Nanobody edits against a Puccinia striiformis secreted protein

Target, a secreted protein from Puccinia striiformis: MNFSSFSMMLILGLIHCGATYARFPCNNPAYPGPHQATCSRPMKPSDFDPDFPPKKRERWMKSMSIVAPAKPSGGHLTCEHVSIDGHPSEKDKCCKFPKPLEAGNHDNYFNSILATLCYNA

Starting nanobody, numbered sequentially along the chain: QVKLQESGGGLVQPGESLTLSCAVSVRLFSSYTLGWYRQAPGKQREMVASIPNGGSPTYLDSVKGRFTVSRDNTKNTVKLQMNSLKPEDTAIYYCNADPGYSSGSGGYWGQGTQVTVSS

Here is the predicted structure of the unmutated complex.
Amino acid sequence: MNFSSFSMMLILGLIHCGATYARFPCNNPAYPGPHQATCSRPMKPSDFDPDFPPKKRERWMKSMSIVAPAKPSGGHLTCEHVSIDGHPSEKDKCCKFPKPLEAGNHDNYFNSILATLCYNA
Amino acid sequence: QVKLQESGGGLVQPGESLTLSCAVSVRLFSSYTLGWYRQAPGKQREMVASIPNGGSPTYLDSVKGRFTVSRDNTKNTVKLQMNSLKPEDTAIYYCNADPGYSSGSGGYWGQGTQVTVSS
């Protein structure tokens, strides 16, 4: 089976990257001021310490997200292929955090707080 | 394994300063309220300072204006700057990371660091 994997991977990668990247940077004029290109995903069970209280874990699983900075790719920022602490990013956001997220780090926020800090990219 | 490790304790004279630091290995650090508690011999543990994420610190009345709590969410640390130390500040100081807003009776605790203020 000698399917041209390199050419197919390039075509698929370019299609996904092109469509995704058109919505970064964070320059929506309805939301003035600098926003950080941010990737987010919902909580996963692996995000919790093993002895974290079970009832609080259930509540946080439903109400919290993990965020990380978008990564540079080809002169643009993207969340494509971004992994946040072992799990893929699911949403692109433009956020005005009190302190910008640092590259290589991630943080967690309640979804109600993210809604006040961010707009969808 | 979650670990809270205090440092910066020691023996000082009245009026001197110390900075306590705590390295906190919890996941989801930004969602914890961090605090410093102390226990003097024969006394119950008392809250000295508490700092929620994004909120105003709270202090024991007797340390207000002398102690300052701060947190660094990128380094997972909480610090207590203790100025104008008095003999009555002598205690074991404990770091706490509490996932709730209720008191420091829950959550994770460090092993403590001794602070002794004596002439």

None of these binders was made or assayed, and every structure and outcome is a prediction.

1. The first mutant was p.Ser31Gly + p.Tyr32Phe + p.Tyr101Phe. In the binder's CDR1, Ser31 had rested on target Trp60 and hydrogen-bonded to target Asn108, and Tyr32 had lain against target Phe52; Tyr101 in CDR3 had no lasting contact. It scored far above the starting nanobody and became the parent sequence. Phe32 reached both target Phe52 and Trp60, Gly31 only grazed the surface, and Phe101 stayed free. Binder Arg27 and Leu28 gained hydrogen bonds to target Phe48 and Asn108, respectively. Trimming CDR1 may have let it settle closer, though no single edit could be credited.

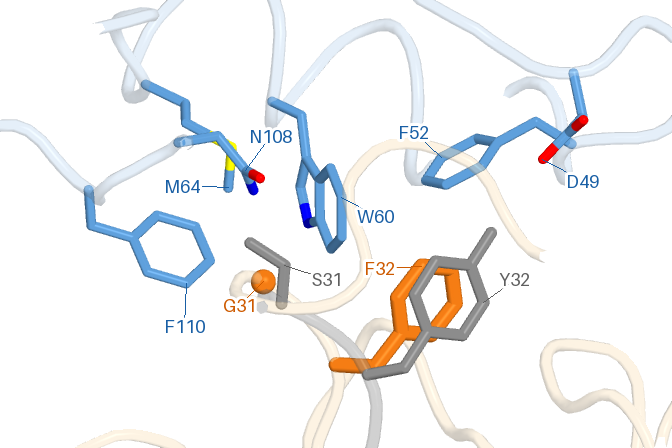
Edits p.Ser31Gly + p.Tyr32Phe, with old side chains gray, new ones orange, and target residues including Phe52, Trp60 and Asn108 blue. These views use one predicted model apiece and draw its polar contacts as dashes; some don't hold up in repeat predictions, and the text doesn't count them.

2. In p.Arg27His + p.Gly31Met + p.Tyr108His, the binder gave up Arg27, which had hydrogen-bonded to the target backbone from Ser46 to Phe48 and paired with target Asp85, and CDR3's Tyr108, a hydrogen-bond partner of target Asp51. The mutant scored far below the parent sequence. It had no reliable pose, but histidine was probably too short to replace arginine.

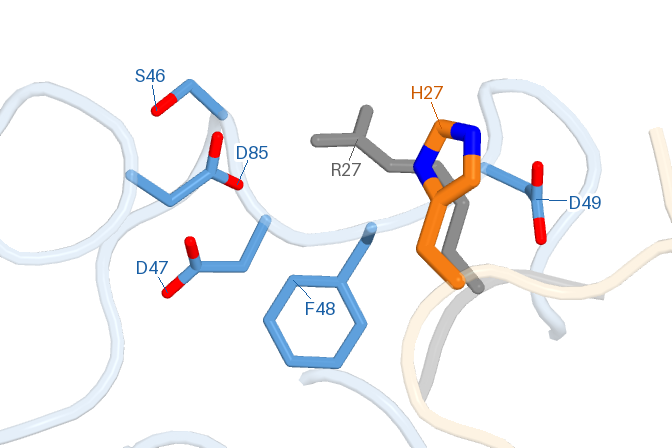
Edit p.Arg27His, overlaid on the parent's pose, with target Ser46 to Asp49 and Asp85.

3. The edits p.Val26Pro + p.Phe32Tyr changed a CDR1 valine that had brushed target Asp49 and the ring lying against target Phe52 and Trp60. This pair scored far below the parent sequence. Its placement was uncertain; proline may have bent the loop, or the hydroxyl may have suited its aromatic neighbours poorly.

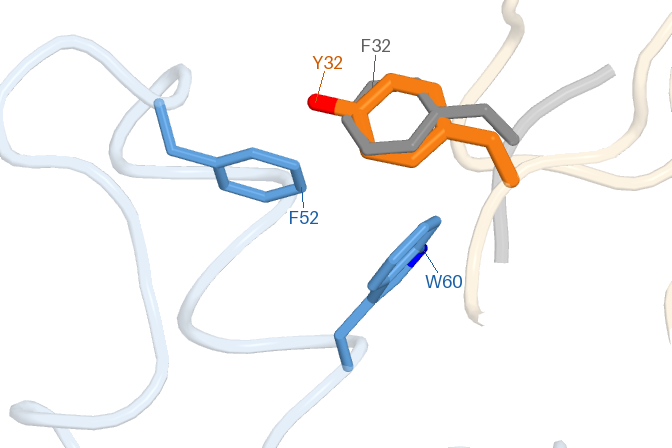
Edit p.Phe32Tyr beside target Phe52 and Trp60.

4. Mutant p.Gly31Ser + p.Phe32Tyr + p.Thr33Asn restored two starting residues beside target Trp60 and replaced a threonine without a steady partner. It scored far below the parent sequence. Ser31 bonded to target Asn108 again, but Tyr32 lost target Trp60, and the hydrogen bonds gained by binder Arg27 and Leu28 disappeared. Since binder Phe101 remained, the first gain likely arose in CDR1.

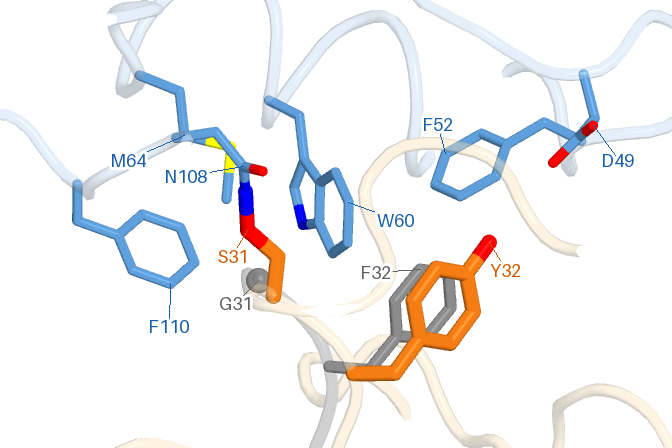
Edits p.Gly31Ser + p.Phe32Tyr near target Phe52, Trp60 and Asn108.

5. With p.Phe29Val + p.Phe32Lys, CDR1 exchanged one ring that had skimmed target Asn108 and another that had met target Phe52 and Trp60. The result scored far below the parent sequence, with no dependable pose. A charged lysine was probably a poor match for that aromatic patch.

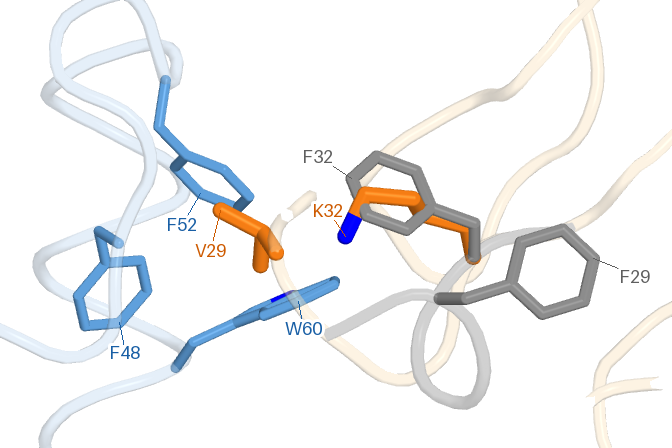
Edits p.Phe29Val + p.Phe32Lys, overlaid on the parent's pose, with target Phe48, Phe52 and Trp60.

6. Next came p.Ser30His + p.Pro99Ile + p.Gly106Trp. Binder Ser30 had hydrogen-bonded to target Asp107, CDR3's Pro99 had nestled among target Phe52, Pro53, Lys56 and Trp60, and Gly106 had been free. The mutant scored far below the parent sequence and could not be placed confidently. Losing proline's compact, rigid ring may have unsettled CDR3.

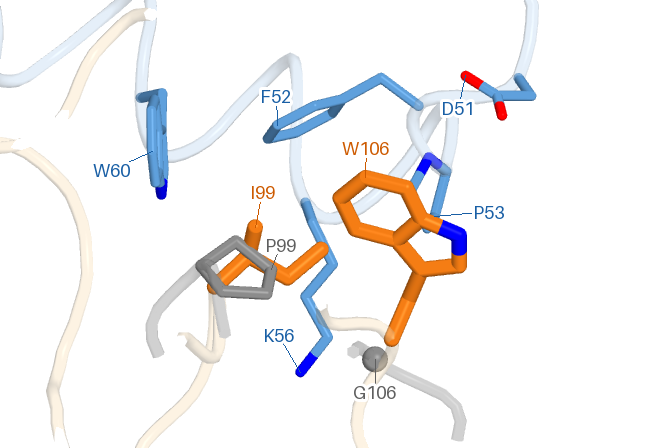
Edits p.Pro99Ile + p.Gly106Trp near target Phe52, Pro53, Lys56 and Trp60.

7. Mutant p.Ser30Tyr + p.Gly106Arg + p.Tyr108Ile replaced the binder's hydrogen-bond partners for target Asp107 and Asp51, along with the free glycine. It scored far below the parent sequence. No clear pose emerged, perhaps because one hydroxyl serving an aspartate was displaced and the other removed.

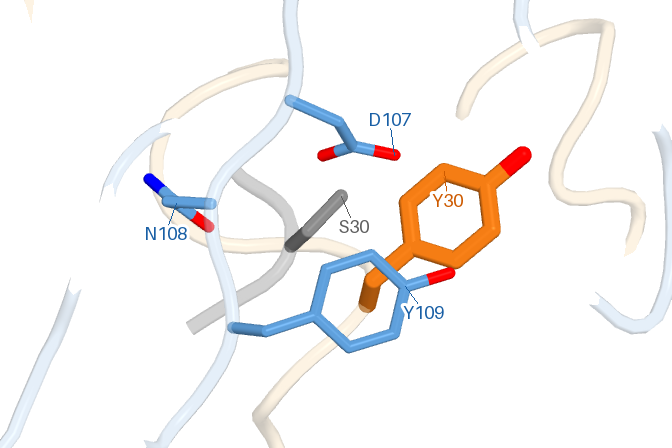
Edit p.Ser30Tyr beside target Asp107, Asn108 and Tyr109.

8. Before p.Phe32Tyr + p.Gly100Pro + p.Gly104Leu, binder Phe32 had met target Phe52 and Trp60, Gly100 had grazed target Lys56, and Gly104 had no partner. The combination scored below the parent sequence. Tyr32 kept both aromatic contacts, the new CDR3 residues touched only lightly, and target Lys56 gained a salt bridge to binder Asp98 and a hydrogen bond to binder Pro99. These contacts did not explain the drop.

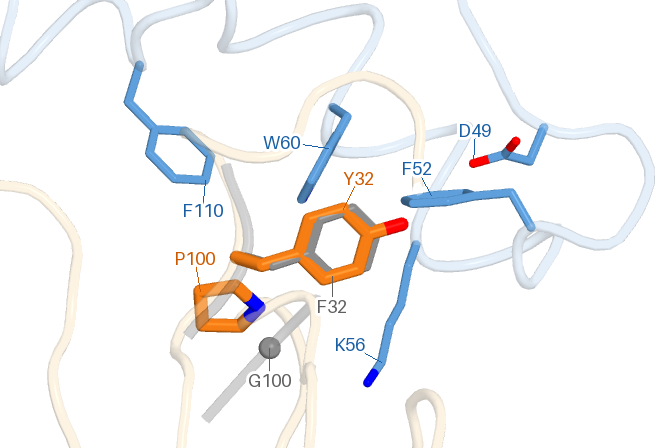
Edits p.Phe32Tyr + p.Gly100Pro near target Phe52, Lys56, Trp60 and Phe110.

9. In CDR3, p.Gly100Phe + p.Tyr108Val altered the glycine near target Lys56 and the tyrosine bonded to target Asp51. This mutant scored far below the parent sequence. Its pose was unresolved; valine could not supply the hydrogen bond, and phenylalanine may have crowded the loop.

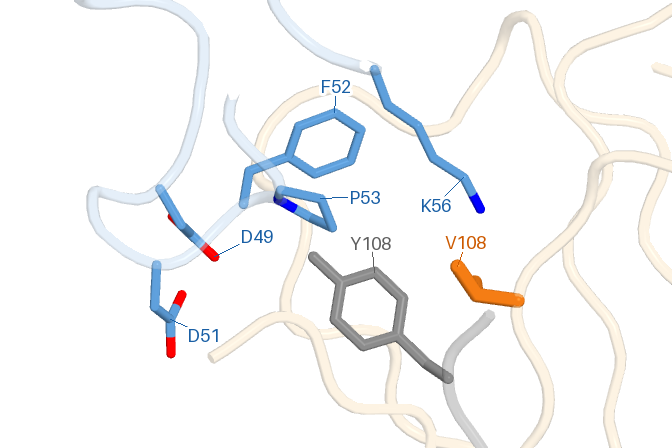
Edit p.Tyr108Val beside target Asp51, Phe52 and Pro53.

10. Mutant p.Leu28His + p.Gly31Asn + p.Tyr108Met changed a leucine seated among target Met43, Phe48 and Trp60, the nearby glycine, and the partner of target Asp51. It scored far below the parent sequence and lacked a trustworthy pose. Polar side chains were plausibly costly in the largely hydrophobic site under CDR1.

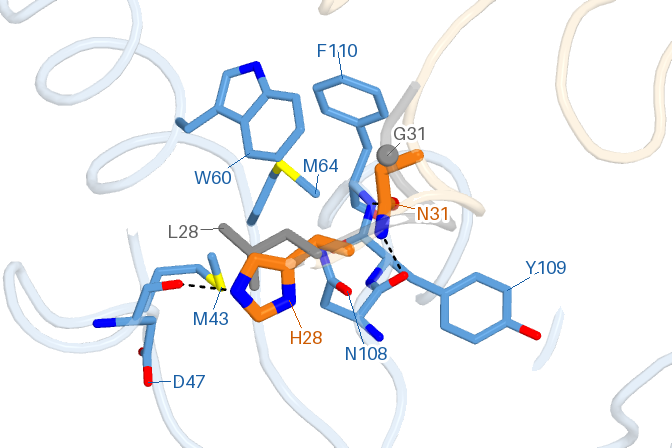
Edits p.Leu28His + p.Gly31Asn near target Met43, Trp60, Met64 and Asn108.

11. The pair p.Arg27Gly + p.Phe32Trp removed the side chain holding the target backbone at Ser46 to Phe48 and enlarged the ring against target Phe52 and Trp60. It scored far below the parent sequence. With no firm pose, lost hydrogen bonds and crowding were both possible causes.

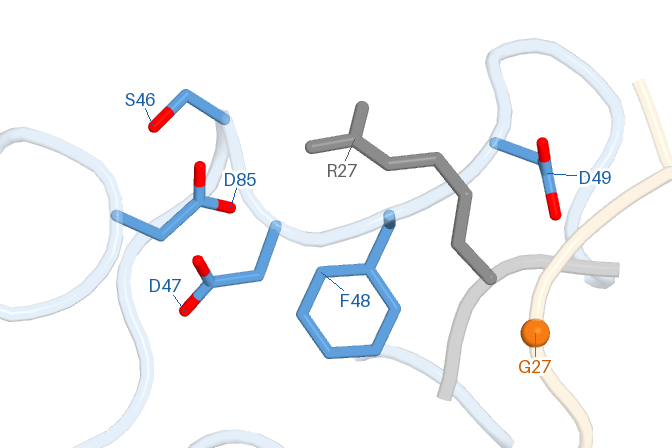
Edit p.Arg27Gly, overlaid on the parent's pose, with target Ser46 to Asp49 and Asp85.

12. In p.Phe29Arg + p.Ser30Pro + p.Asn53Asp, the old serine had bonded to target Asp107, while binder Phe29 and CDR2's Asn53 had brushed target Asn108 and Tyr109, respectively. The mutant scored far below the parent sequence, its placement uncertain. Proline removed a hydroxyl and, together with the arginine, may have distorted CDR1.

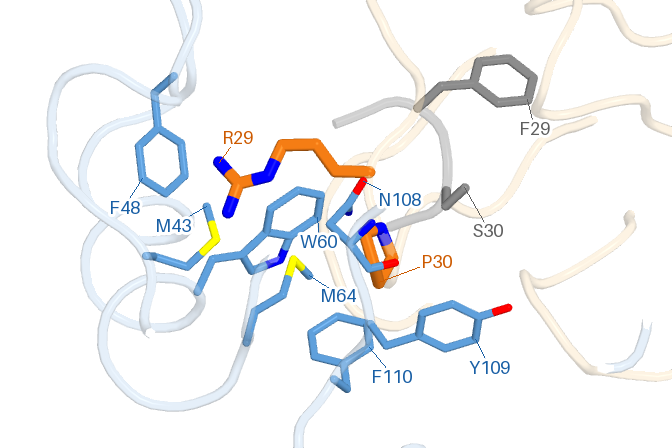
Edits p.Phe29Arg + p.Ser30Pro, overlaid on the parent's pose, with target Trp60, Asn108 and Tyr109.

13. Of the positions in p.Gly31Ser + p.Pro57Ala + p.Ser105Arg, only Gly31 had touched the target, lightly, at Trp60, Met64, Asn108 and Phe110. This mutant scored below the parent sequence. Ser31 pressed on target Trp60 and Met64 and bonded to target Asn108, which lost its bond to the backbone of binder Leu28. Even a small side chain may have shifted CDR1.

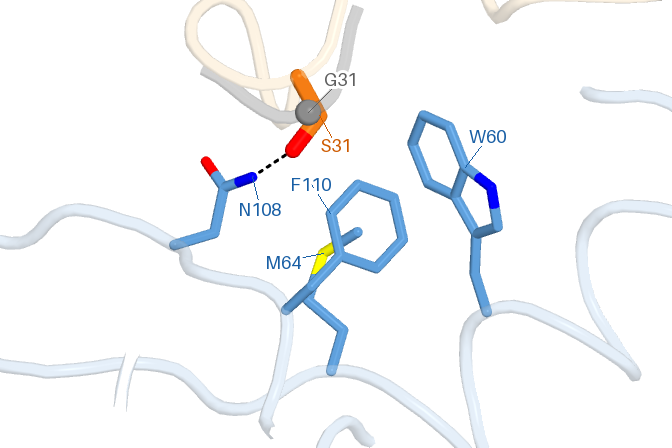
Edit p.Gly31Ser among target Trp60, Met64, Asn108 and Phe110.

14. Mutant p.Gly31Ser + p.Gly104Pro + p.Gly106Asp changed the same glycine and two contact-free CDR3 glycines. It scored far below the parent sequence. Ser31 repeated its contacts and Asp106 grazed target Pro53 and Lys56; this time binder Leu28 kept its hydrogen bond but slipped off target Asp47. A shifted CDR1 or a stiffer CDR3 could have been responsible.

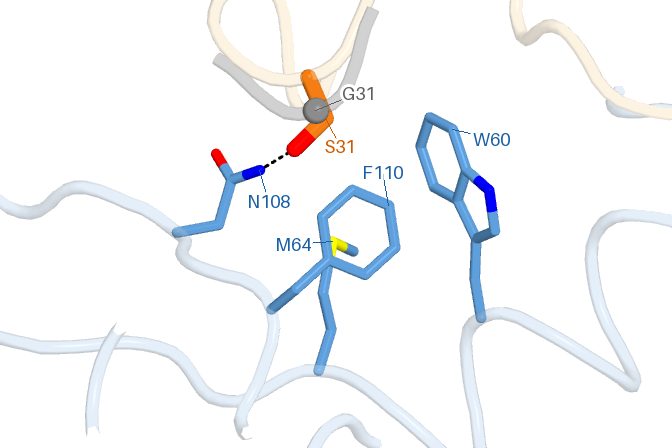
Edit p.Gly31Ser with target Trp60, Met64, Asn108 and Phe110.

15. The edits p.Leu28Phe + p.Gly31Ser + p.Phe32Tyr all fell on CDR1 residues that had touched target Trp60. Together they scored far below the parent sequence. Phe28 left target Phe48 and Trp60 for Ile66, His106 and Asp107, Tyr32 lost target Phe52, and binder Tyr108 lost its bond to target Asp51. The bulkier loop apparently sat differently.

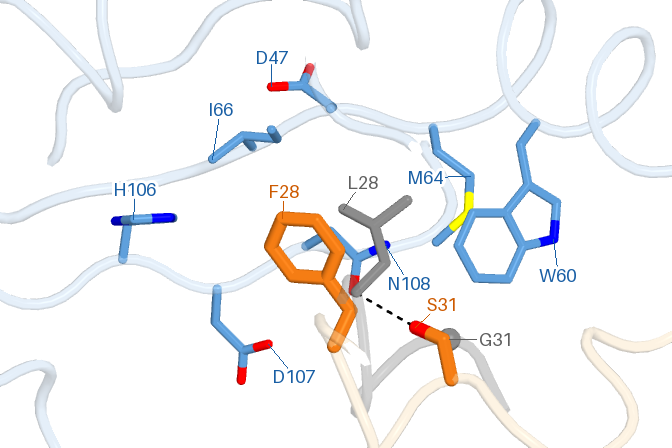
Edits p.Leu28Phe + p.Gly31Ser near target Trp60, Ile66, His106 and Asn108.

16. With p.Val26His + p.Ser30His, histidines replaced the valine skimming target Asp49 and the serine bonded to target Asp107. The mutant scored far below the parent sequence and gave no reliable pose. Binder position 30 may have needed a small hydrogen-bond donor, although it was never edited alone.

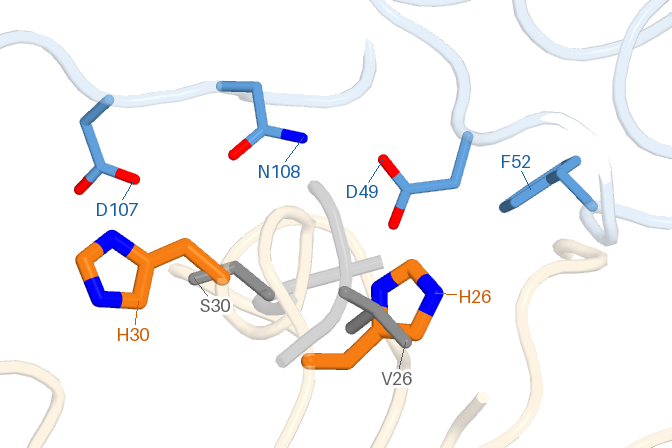
Edits p.Val26His + p.Ser30His near target Asp49 and Asp107.

17. In CDR2, p.Gly54Leu + p.Gly55Ala replaced two glycines without lasting target contacts. Scoring above the parent sequence, this mutant took its place. Leu54 lay against target Pro98 and Tyr109, while Ala55 stayed free. The gain probably reflected added hydrophobic contact, though alanine may also have steadied the loop.

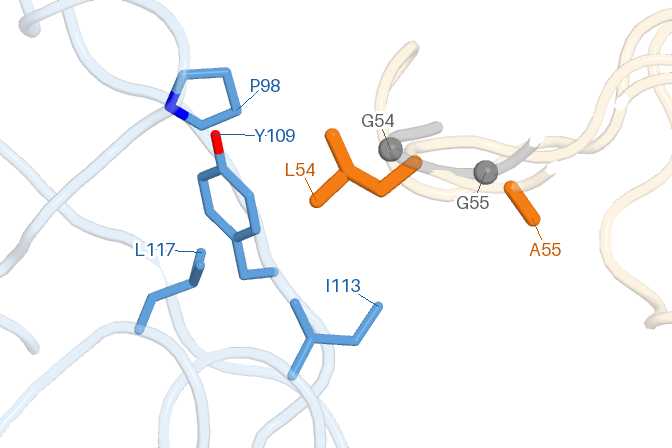
Edits p.Gly54Leu + p.Gly55Ala near target Pro98, Tyr109 and Ile113.

18. Mutant p.Leu54Trp + p.Asp98Asn + p.Ser103Asp changed the leucine on target Pro98 and Tyr109 and two CDR3 residues without steady partners. It scored above the parent sequence and was carried forward. Trp54 spread across target Asn108, Tyr109, Phe110 and Ile113. Binder Asn98 and Asp103 stayed free, but the Gly100 backbone bonded to target Lys56 and binder Phe101 met target Pro53 and Lys56. The broader ring, a repositioned CDR3 or both may have helped.

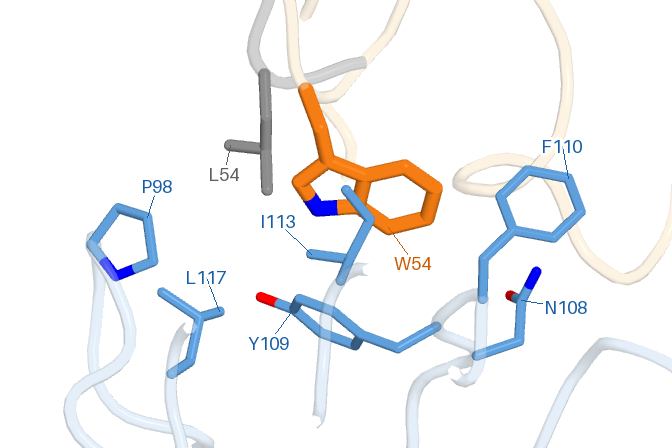
Edit p.Leu54Trp beside target Asn108, Tyr109, Phe110 and Ile113.

19. Before p.Val26Thr + p.Arg27Phe + p.Gly31Gln, binder Val26 had brushed target Asp49, Arg27 had bonded to the backbone of target Ser46 and Phe48, and Gly31 had grazed target Trp60 and its neighbours. The mutant scored far below the parent sequence. Its pose was uncertain; phenylalanine could not donate arginine's hydrogen bonds, and glutamine probably lacked room.

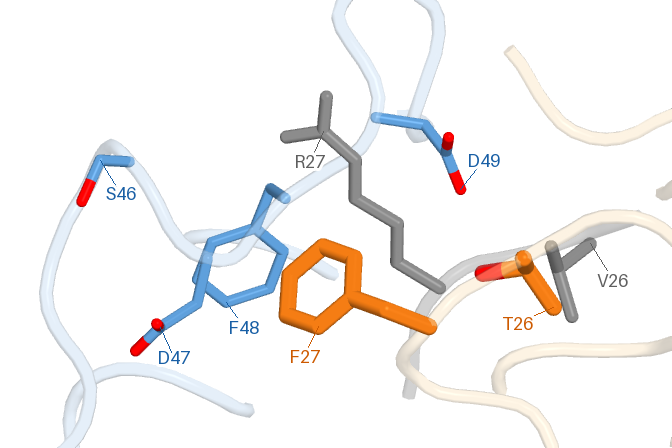
Edits p.Val26Thr + p.Arg27Phe, overlaid on the parent's pose, with target Ser46 to Asp49.

The best design was mutant 18, which combined the edits of mutants 1, 17 and 18. It scored far above the starting nanobody, with a confidently predicted interface.

Final sequence: QVKLQESGGGLVQPGESLTLSCAVSVRLFSGFTLGWYRQAPGKQREMVASIPNWASPTYLDSVKGRFTVSRDNTKNTVKLQMNSLKPEDTAIYYCNANPGFSDGSGGYWGQGTQVTVSS

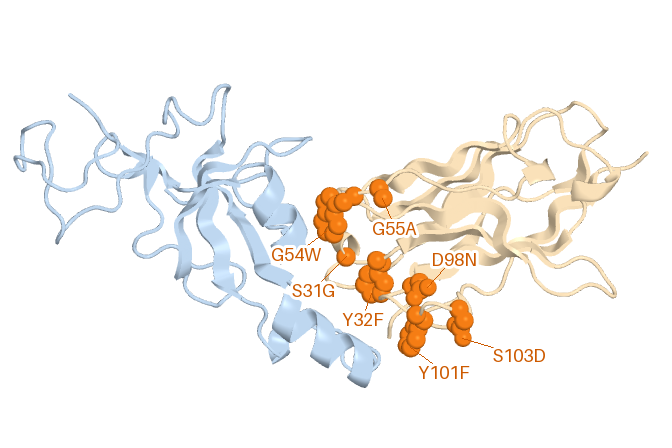
The final complex, with the target pale blue, the binder pale orange and side chains that differ from the start as orange spheres.

The predictions favored a binder that covered the target's hydrophobic patch around Phe48, Phe52 and Trp60 with snug nonpolar side chains: leucine at 28, phenylalanine at 32 and proline at 99, with glycine at 31 apparently allowing a close approach. Around that core they favored hydrogen-bond donors, namely binder Arg27 for the backbone of target Ser46 and Phe48, Ser30 for target Asp107, and Tyr108 for target Asp51. A large hydrophobic residue at binder position 54 extended the interface onto target Tyr109 and its neighbours, while binder Gly100 and Phe101 engaged target Lys56.

The predictions disfavored mutants that added a side chain at binder position 31, put polar or bulkier groups at 28 or 32, or replaced Arg27, Ser30, Pro99 or Tyr108. Because every mutant carried several edits, these preferences were inferred from recurring patterns and modelled contacts.